Shaping a minibinder for a Streptomyces isochorismatase-like protein

A binder at this site must cover hydrophobic side chains while accommodating the charged residues around them, most of which are acidic. The site belongs to an isochorismatase-like domain-containing protein from Streptomyces, and the binder is a helical miniprotein of 76 residues. All structures and binding effects here come from computation and would need testing at the bench.

Target sequence: MTEFEPARTAVINIHWQYDIVKPEGAFGPFFAEGVQRHGVIAKNQLLTRAARAAGASVIHIRTAFRPGYTDLVINCPLLALVEERKALLDGTRGADLIEELTPEPGELTITHTRLTGFHGTDLNGILRGKGIDTVVLSGVATDHSVQGTAREAVNHGYRTLIAADACSAANDETHKAALDTFTLLGEIVTTQDVEAAFSR

Starting binder: MTKEEVLAQLDPLQRALFNMKPLSLLEAMIENAGKGKHSGIFTRLLGDDYDDPAQIEFAEYLDDYTERHKRRFLGQ

Each step makes one or two replacements in the parent, meaning the best design so far, and is judged against it.

The first step changes binder leucine 23 to aspartate in helix 3. The leucine only grazes target Glu33, Arg37, Ala170 and Asp172. This replacement is predicted to stabilize the complex greatly, and the variant becomes the parent. Asp23 forms a salt bridge with target Arg37, lies against Asn171 and makes backbone-mediated hydrogen bonds with Glu33 and Asp172, while binder Ser24 and Leu26 also gain contacts. These polar interactions probably outweigh repulsion from the nearby acids.

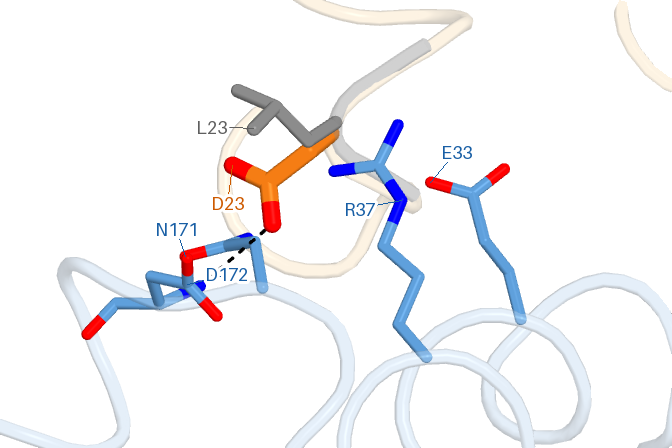
Leucine 23 to aspartate, with the old side chain gray, the new one orange, and target Glu33, Arg37, Asn171 and Asp172 blue. Each close-up shows one of several predicted models, with close polar atoms joined by dashes; the description keeps to bonds found in a majority of the models.

Next come serine 24 to asparagine and phenylalanine 58 to isoleucine. The serine hydrogen-bonds to target Glu33, and the phenylalanine, in helix 5, rests on target Pro29 and Phe30. A much weaker binder is expected. Ile58 keeps the same partners, but Asn24 hardly reaches Glu33, and binder Asp23 loses its backbone bond there. The disturbed hydrogen bonds may be responsible, though the lost ring could also matter.

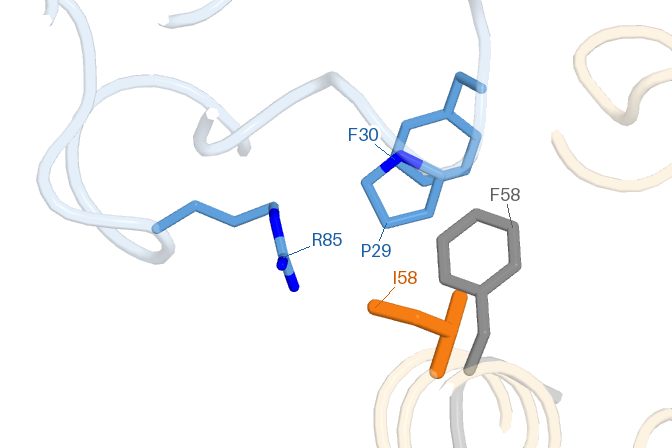
Phenylalanine 58 to isoleucine, beside target Pro29, Phe30 and Arg85.

Tyrosine 65 to isoleucine alters a helix 5 residue that lies across target Ala80, Leu81 and Glu84 and hydrogen-bonds to the Pro77 backbone. The replacement is predicted to destabilize the complex severely. The variant cannot be placed reliably on the target, perhaps because a short, branched side chain cannot cover the surface that the ring does.

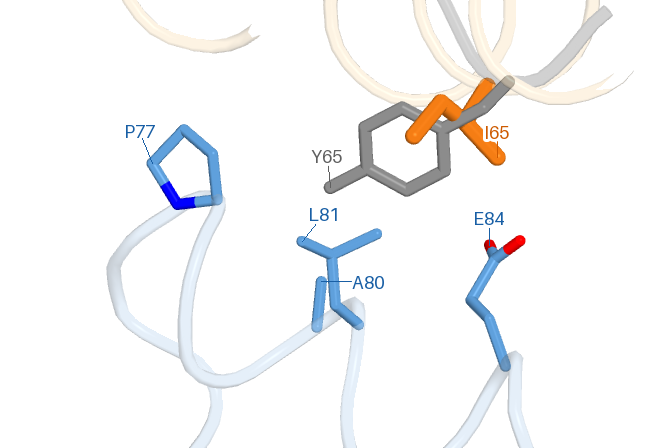
Tyrosine 65 to isoleucine, with target Pro77, Ala80, Leu81 and Glu84.

Farther along helix 5, histidine 69 to phenylalanine is paired with arginine 72 to aspartate. The histidine hydrogen-bonds to target Glu84, while the arginine touches target Ile74 and bonds to its backbone. This variant is expected to be a far weaker binder. Phe69 takes over target Cys76, Pro77 and Ala80 from binder Phe73, which shifts to Ile74, and Asp72 finds no lasting partner. Reversing a charge near an acidic surface is a plausible cause, but it is not tested alone.

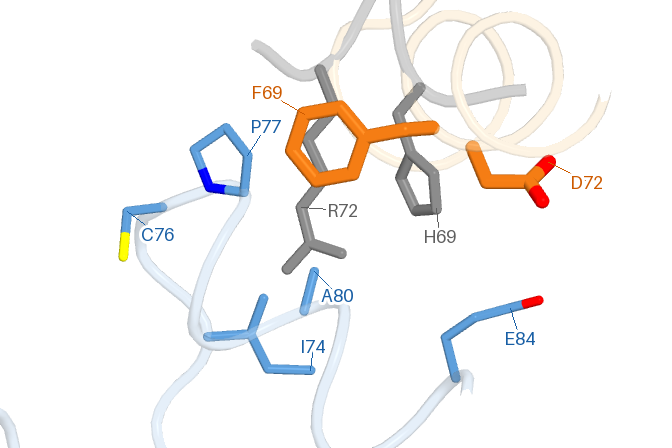
Histidine 69 to phenylalanine and arginine 72 to aspartate, near target Ile74, Cys76, Pro77, Ala80 and Glu84.

Another step combines tyrosine 65 to histidine with phenylalanine 73 to alanine. The tyrosine spans the target helix from Pro77 to Glu84, and the phenylalanine covers target Cys76, Pro77 and Ala80. The prediction is a strongly destabilized complex. His65 retains its packing partners and hydrogen-bonds to Glu84 in place of Pro77, while Ala73 disengages and binder His69 and Arg72 lose their hydrogen bonds. Shrinking both side chains seems to loosen this end of the helix.

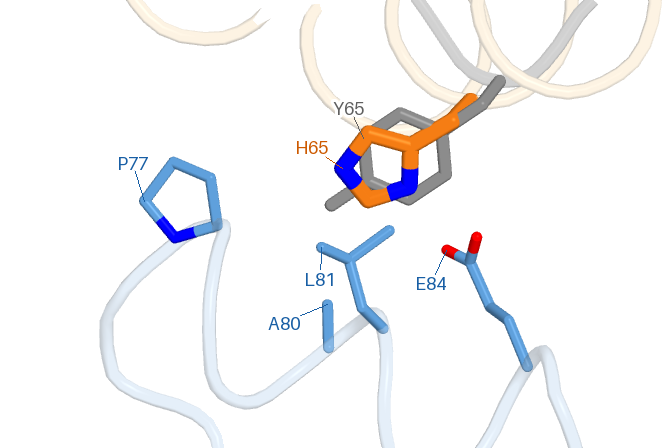
Tyrosine 65 to histidine, with target Pro77, Ala80, Leu81 and Glu84.

Around the start of helix 3, lysine 21 to arginine accompanies serine 24 to alanine. The lysine, in a loop, has a backbone hydrogen bond with target Asn171, and the serine bonds to Glu33. Together the replacements are predicted to destabilize the complex greatly. Arg21 adds a salt bridge with target Glu173, yet binder Pro22, Asp23 and Ala24 all lose their hold on Glu33. The serine hydroxyl may anchor that whole segment.

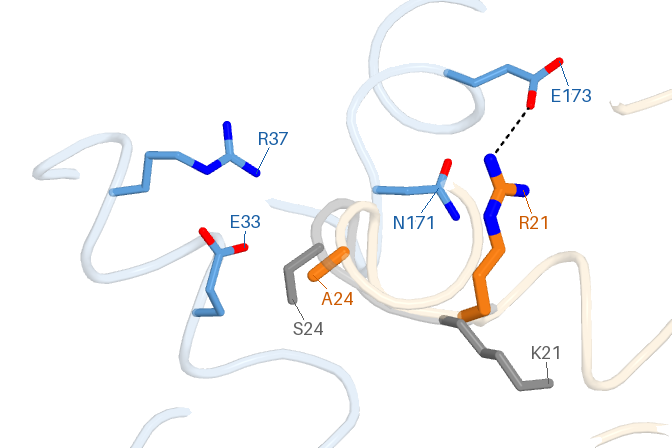
Lysine 21 to arginine and serine 24 to alanine, near target Glu33, Arg37, Asn171 and Glu173.

In the same region, proline 22 to arginine and leucine 26 to arginine replace residues that touch target Glu33 and Asn171, respectively. The result is expected to be a much weaker binder. No dependable bound arrangement emerges, so contacts cannot explain it. Positive charge might seem suited to this acidic region, but losing a rigid proline or a hydrophobic leucine could upset the binder's local shape.

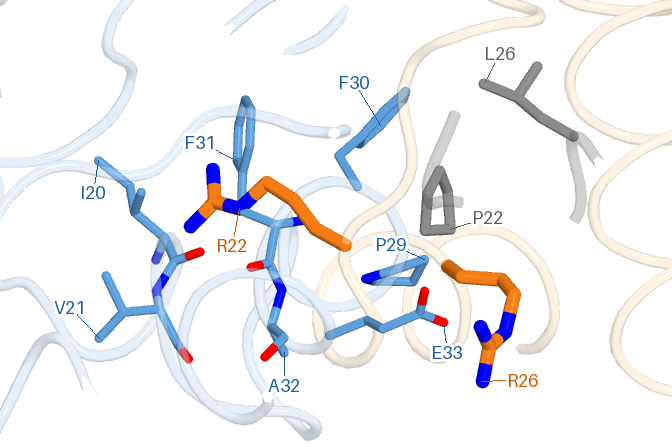
Proline 22 to arginine and leucine 26 to arginine, overlaid on the parent's pose near target Pro29, Phe30, Phe31 and Glu33.

Phenylalanine 73 to methionine exchanges the ring over target Cys76, Pro77 and Ala80 for a flexible chain. A large destabilization is predicted. Met73 makes no persistent contact, binder His69 trades its bond with Glu84 for contact with Pro77, and binder Arg72 loses its bond to Ile74. In this parent, the ring appears necessary to keep the patch covered.

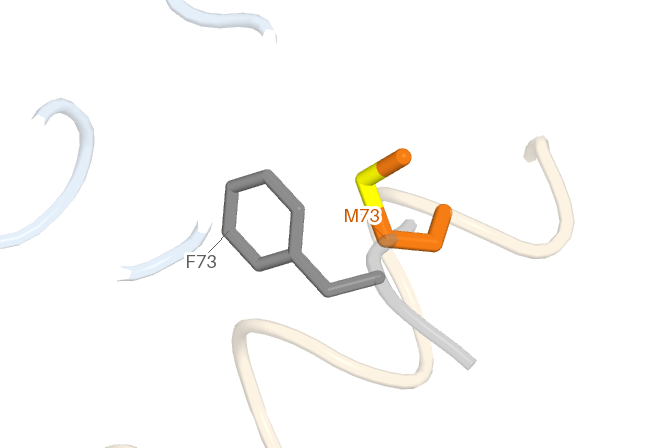
Phenylalanine 73 to methionine, with the parent overlaid on the variant's pose.

The next step joins tyrosine 61 to phenylalanine with histidine 69 to tyrosine. Both old residues hydrogen-bond to target Glu84, and Tyr61 also leans on Leu81 and Arg85. The variant is expected to be a stronger binder and becomes the parent. Phe61 sits against all three residues, while Tyr69 covers target Cys76, Pro77 and Ala80. Binder Phe73 shifts toward target Ile74, and binder Arg72 leaves Ile74 for a salt bridge with Glu83. Aromatic packing probably more than repays the lost hydrogen bonds, although neither replacement can take sole credit.

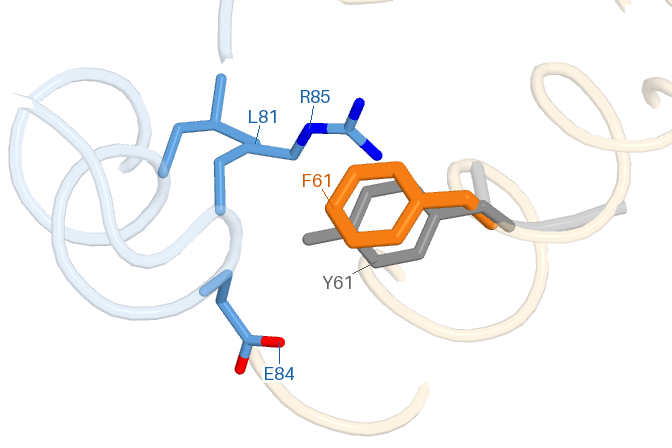
Tyrosine 61 to phenylalanine, beside target Leu81, Glu84 and Arg85.

Leucine 26 to glutamine puts an amide where the leucine meets target Asn171. Predicted stability is essentially unchanged, so the parent stays. Gln26 only brushes Asn171 and binder Met20 loses target Leu78, while binder Gln55 and Glu57 pick up target Pro29 and Arg85. The gains and losses may cancel.

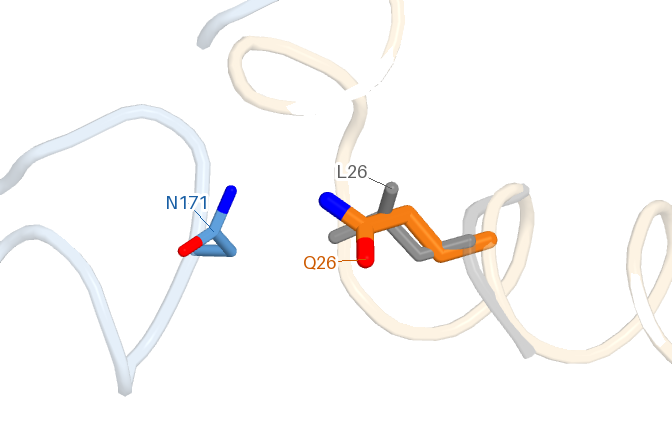
Leucine 26 to glutamine, next to target Asn171.

Back in helix 5, phenylalanine 58 to glycine comes with leucine 62 to methionine. Both original side chains contact target Phe30, and the ring also meets Pro29. The pair is predicted to destabilize the complex. Met62 still reaches Phe30, but Gly58 has no side chain to offer. Lost packing and glycine's poor fit in helices are likely contributors.

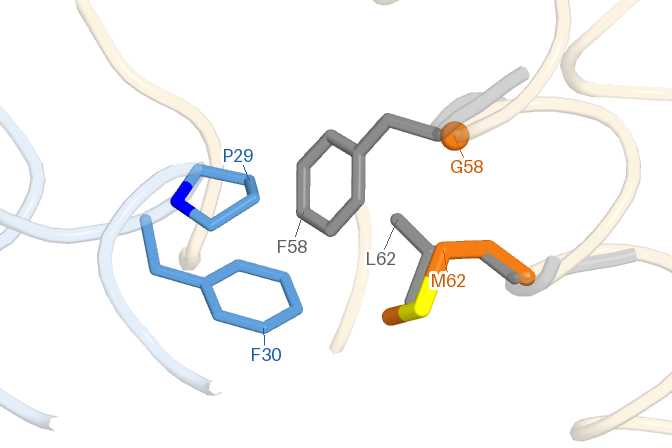
Phenylalanine 58 to glycine and leucine 62 to methionine, with target Pro29 and Phe30.

Phenylalanine 61 to leucine and arginine 68 to glutamine follow. The ring lies on target Leu81, Glu84 and Arg85, and the arginine forms a salt bridge with Glu84. A far weaker binder is expected. Leu61 retains only Arg85, Gln68 scarcely meets Glu84, and binder Met20 and Asp23 lose contacts too. Giving up both ring area and charge pairing may unsettle the wider interface.

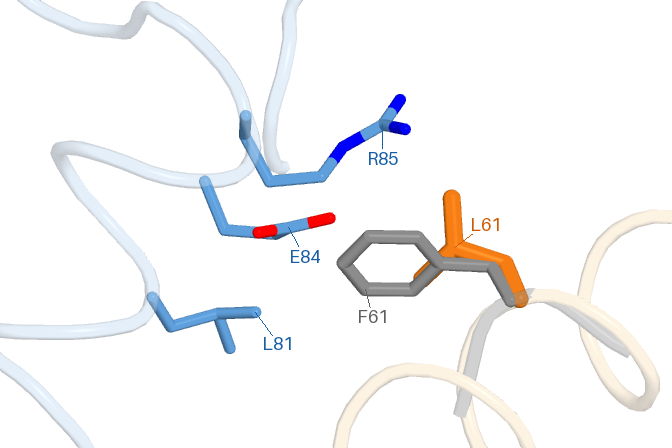
Phenylalanine 61 to leucine, beside target Leu81, Glu84 and Arg85.

In helix 2, leucine 13 to valine shortens a side chain that rests on target Pro77. This is predicted to destabilize the complex. Val13 makes no stable contact, presumably for lack of reach, and binder Asp23 loses its backbone bond with target Glu33.

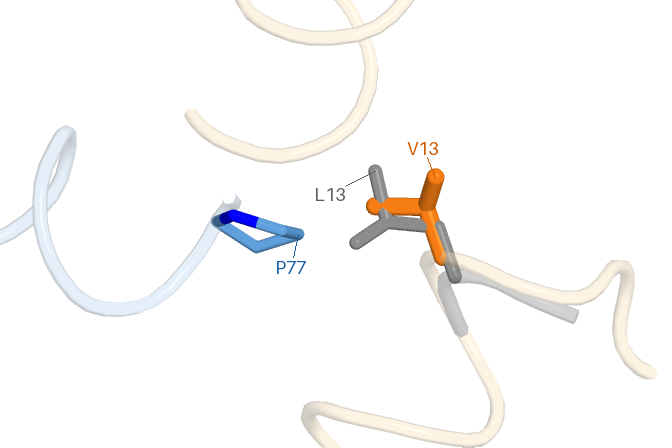
Leucine 13 to valine, near target Pro77.

Lysine 21 to threonine is then combined with phenylalanine 73 to glycine. The lysine has its backbone bond with target Asn171, and the phenylalanine now touches Ile74. These replacements are predicted to stabilize the complex, and both are carried forward. Thr21 keeps the bond and Gly73 sits free of the target, while binder Asn19 gains a backbone bond with target Thr174 and binder Met20 reaches His144. The ring at 73 may be dispensable now that Tyr69 covers its former patch. The gain could reflect a better-seated loop, but cannot be assigned to either replacement.

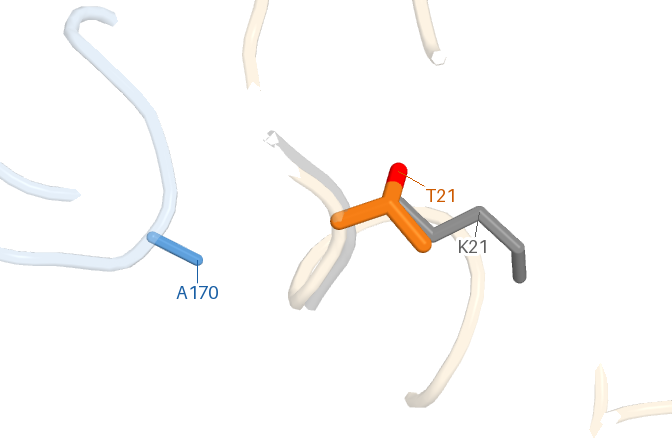
Lysine 21 to threonine, near target Ala170.

Serine 24 to glutamate and arginine 72 to histidine alter two partners of target acids: the serine bonds to Glu33, and the arginine now pairs with Glu84. The variant is expected to be a much weaker binder. Its position on the target is uncertain, but placing a carboxylate beside Glu33 and weakening a positive charge beside Glu84 could both be costly.

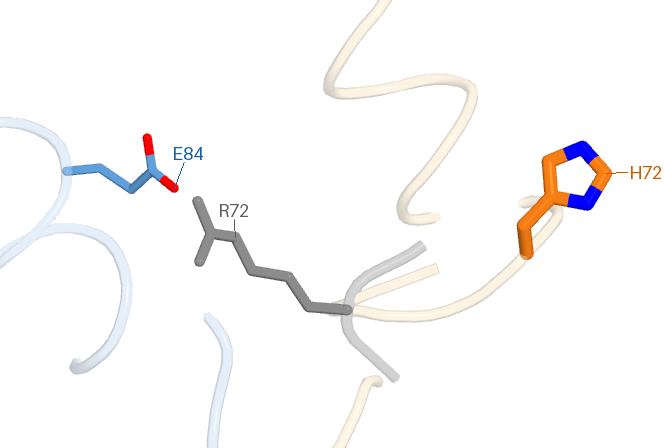
Arginine 72 to histidine, overlaid on the parent's pose beside target Glu84.

Methionine 20 to isoleucine is paired with leucine 26 to phenylalanine. The methionine, in helix 2, nestles among target Phe30, Phe31, Leu78 and His144, and the leucine touches Asn171. The complex is predicted to be greatly destabilized. Ile20 keeps only Phe30, Phe26 merely skims target Glu173, and binder Asn19 loses its bond with Thr174. A branched side chain probably cannot follow methionine into this pocket, though the bulk at 26 may contribute.

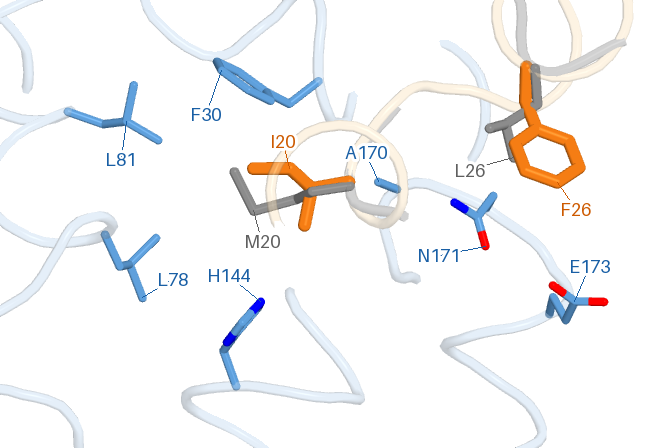
Methionine 20 to isoleucine and leucine 26 to phenylalanine, among target Phe30, Leu78, His144, Asn171 and Glu173.

Tyrosine 65 to phenylalanine removes the hydroxyl that bonds to the target Pro77 backbone, leaving the ring that covers Ala80, Leu81 and Glu84. Binding is expected to be about the same, and the parent is retained. Phe65 contacts all of these residues, although binder Asn19 loses Thr174 and binder Met20 loses Phe31. Set beside the isoleucine result, this suggests that the ring matters more than its hydrogen bond.

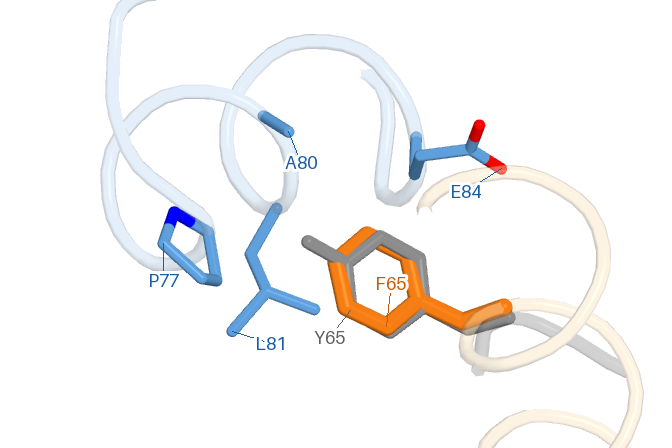
Tyrosine 65 to phenylalanine, with target Pro77, Ala80, Leu81 and Glu84.

The best design overall carries Thr21, Asp23, Phe61, Tyr69 and Gly73, and is expected to be a far stronger binder than the starting design, with a confidently modelled interface.

Final binder: MTKEEVLAQLDPLQRALFNMTPDSLLEAMIENAGKGKHSGIFTRLLGDDYDDPAQIEFAEFLDDYTERYKRRGLGQ

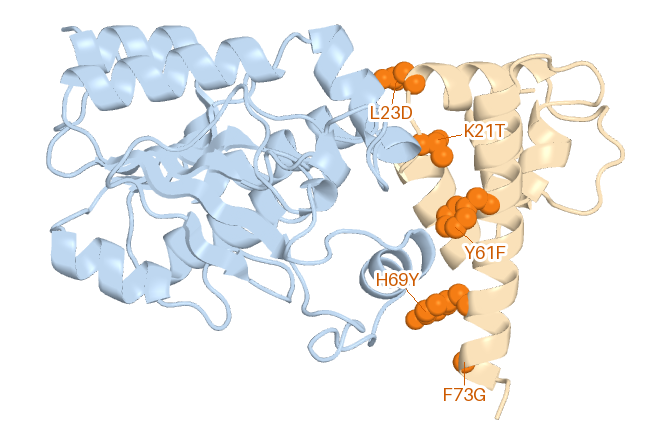
The final complex, with the target pale blue, the binder pale orange and side chains that differ from the start as orange spheres.

For this target, the predictions favor an aromatic face on binder helix 5, with Phe58 over target Pro29 and Phe30, and rings at 61, 65 and 69 along the target stretch from Cys76 to Arg85. Tyrosine and phenylalanine both serve at 65, and the ring at 73 appears optional once 69 supplies one. They also favor the reach of binder Leu13 toward target Pro77 and an unbranched Met20 in the neighboring pocket.

At the polar edges, the preferred binder residues are Asp23 near target Arg37 and Asp172, a small hydrogen-bonding Ser24 at Glu33, and arginines at 68 and 72 facing Glu84. Position 26 accepts leucine or glutamine. Although much of the evidence comes from paired replacements, the predictions argue against shortening engaged hydrophobic side chains, replacing Ser24, removing those positive charges, or putting arginines at 22 and 26 simply because the target is acidic.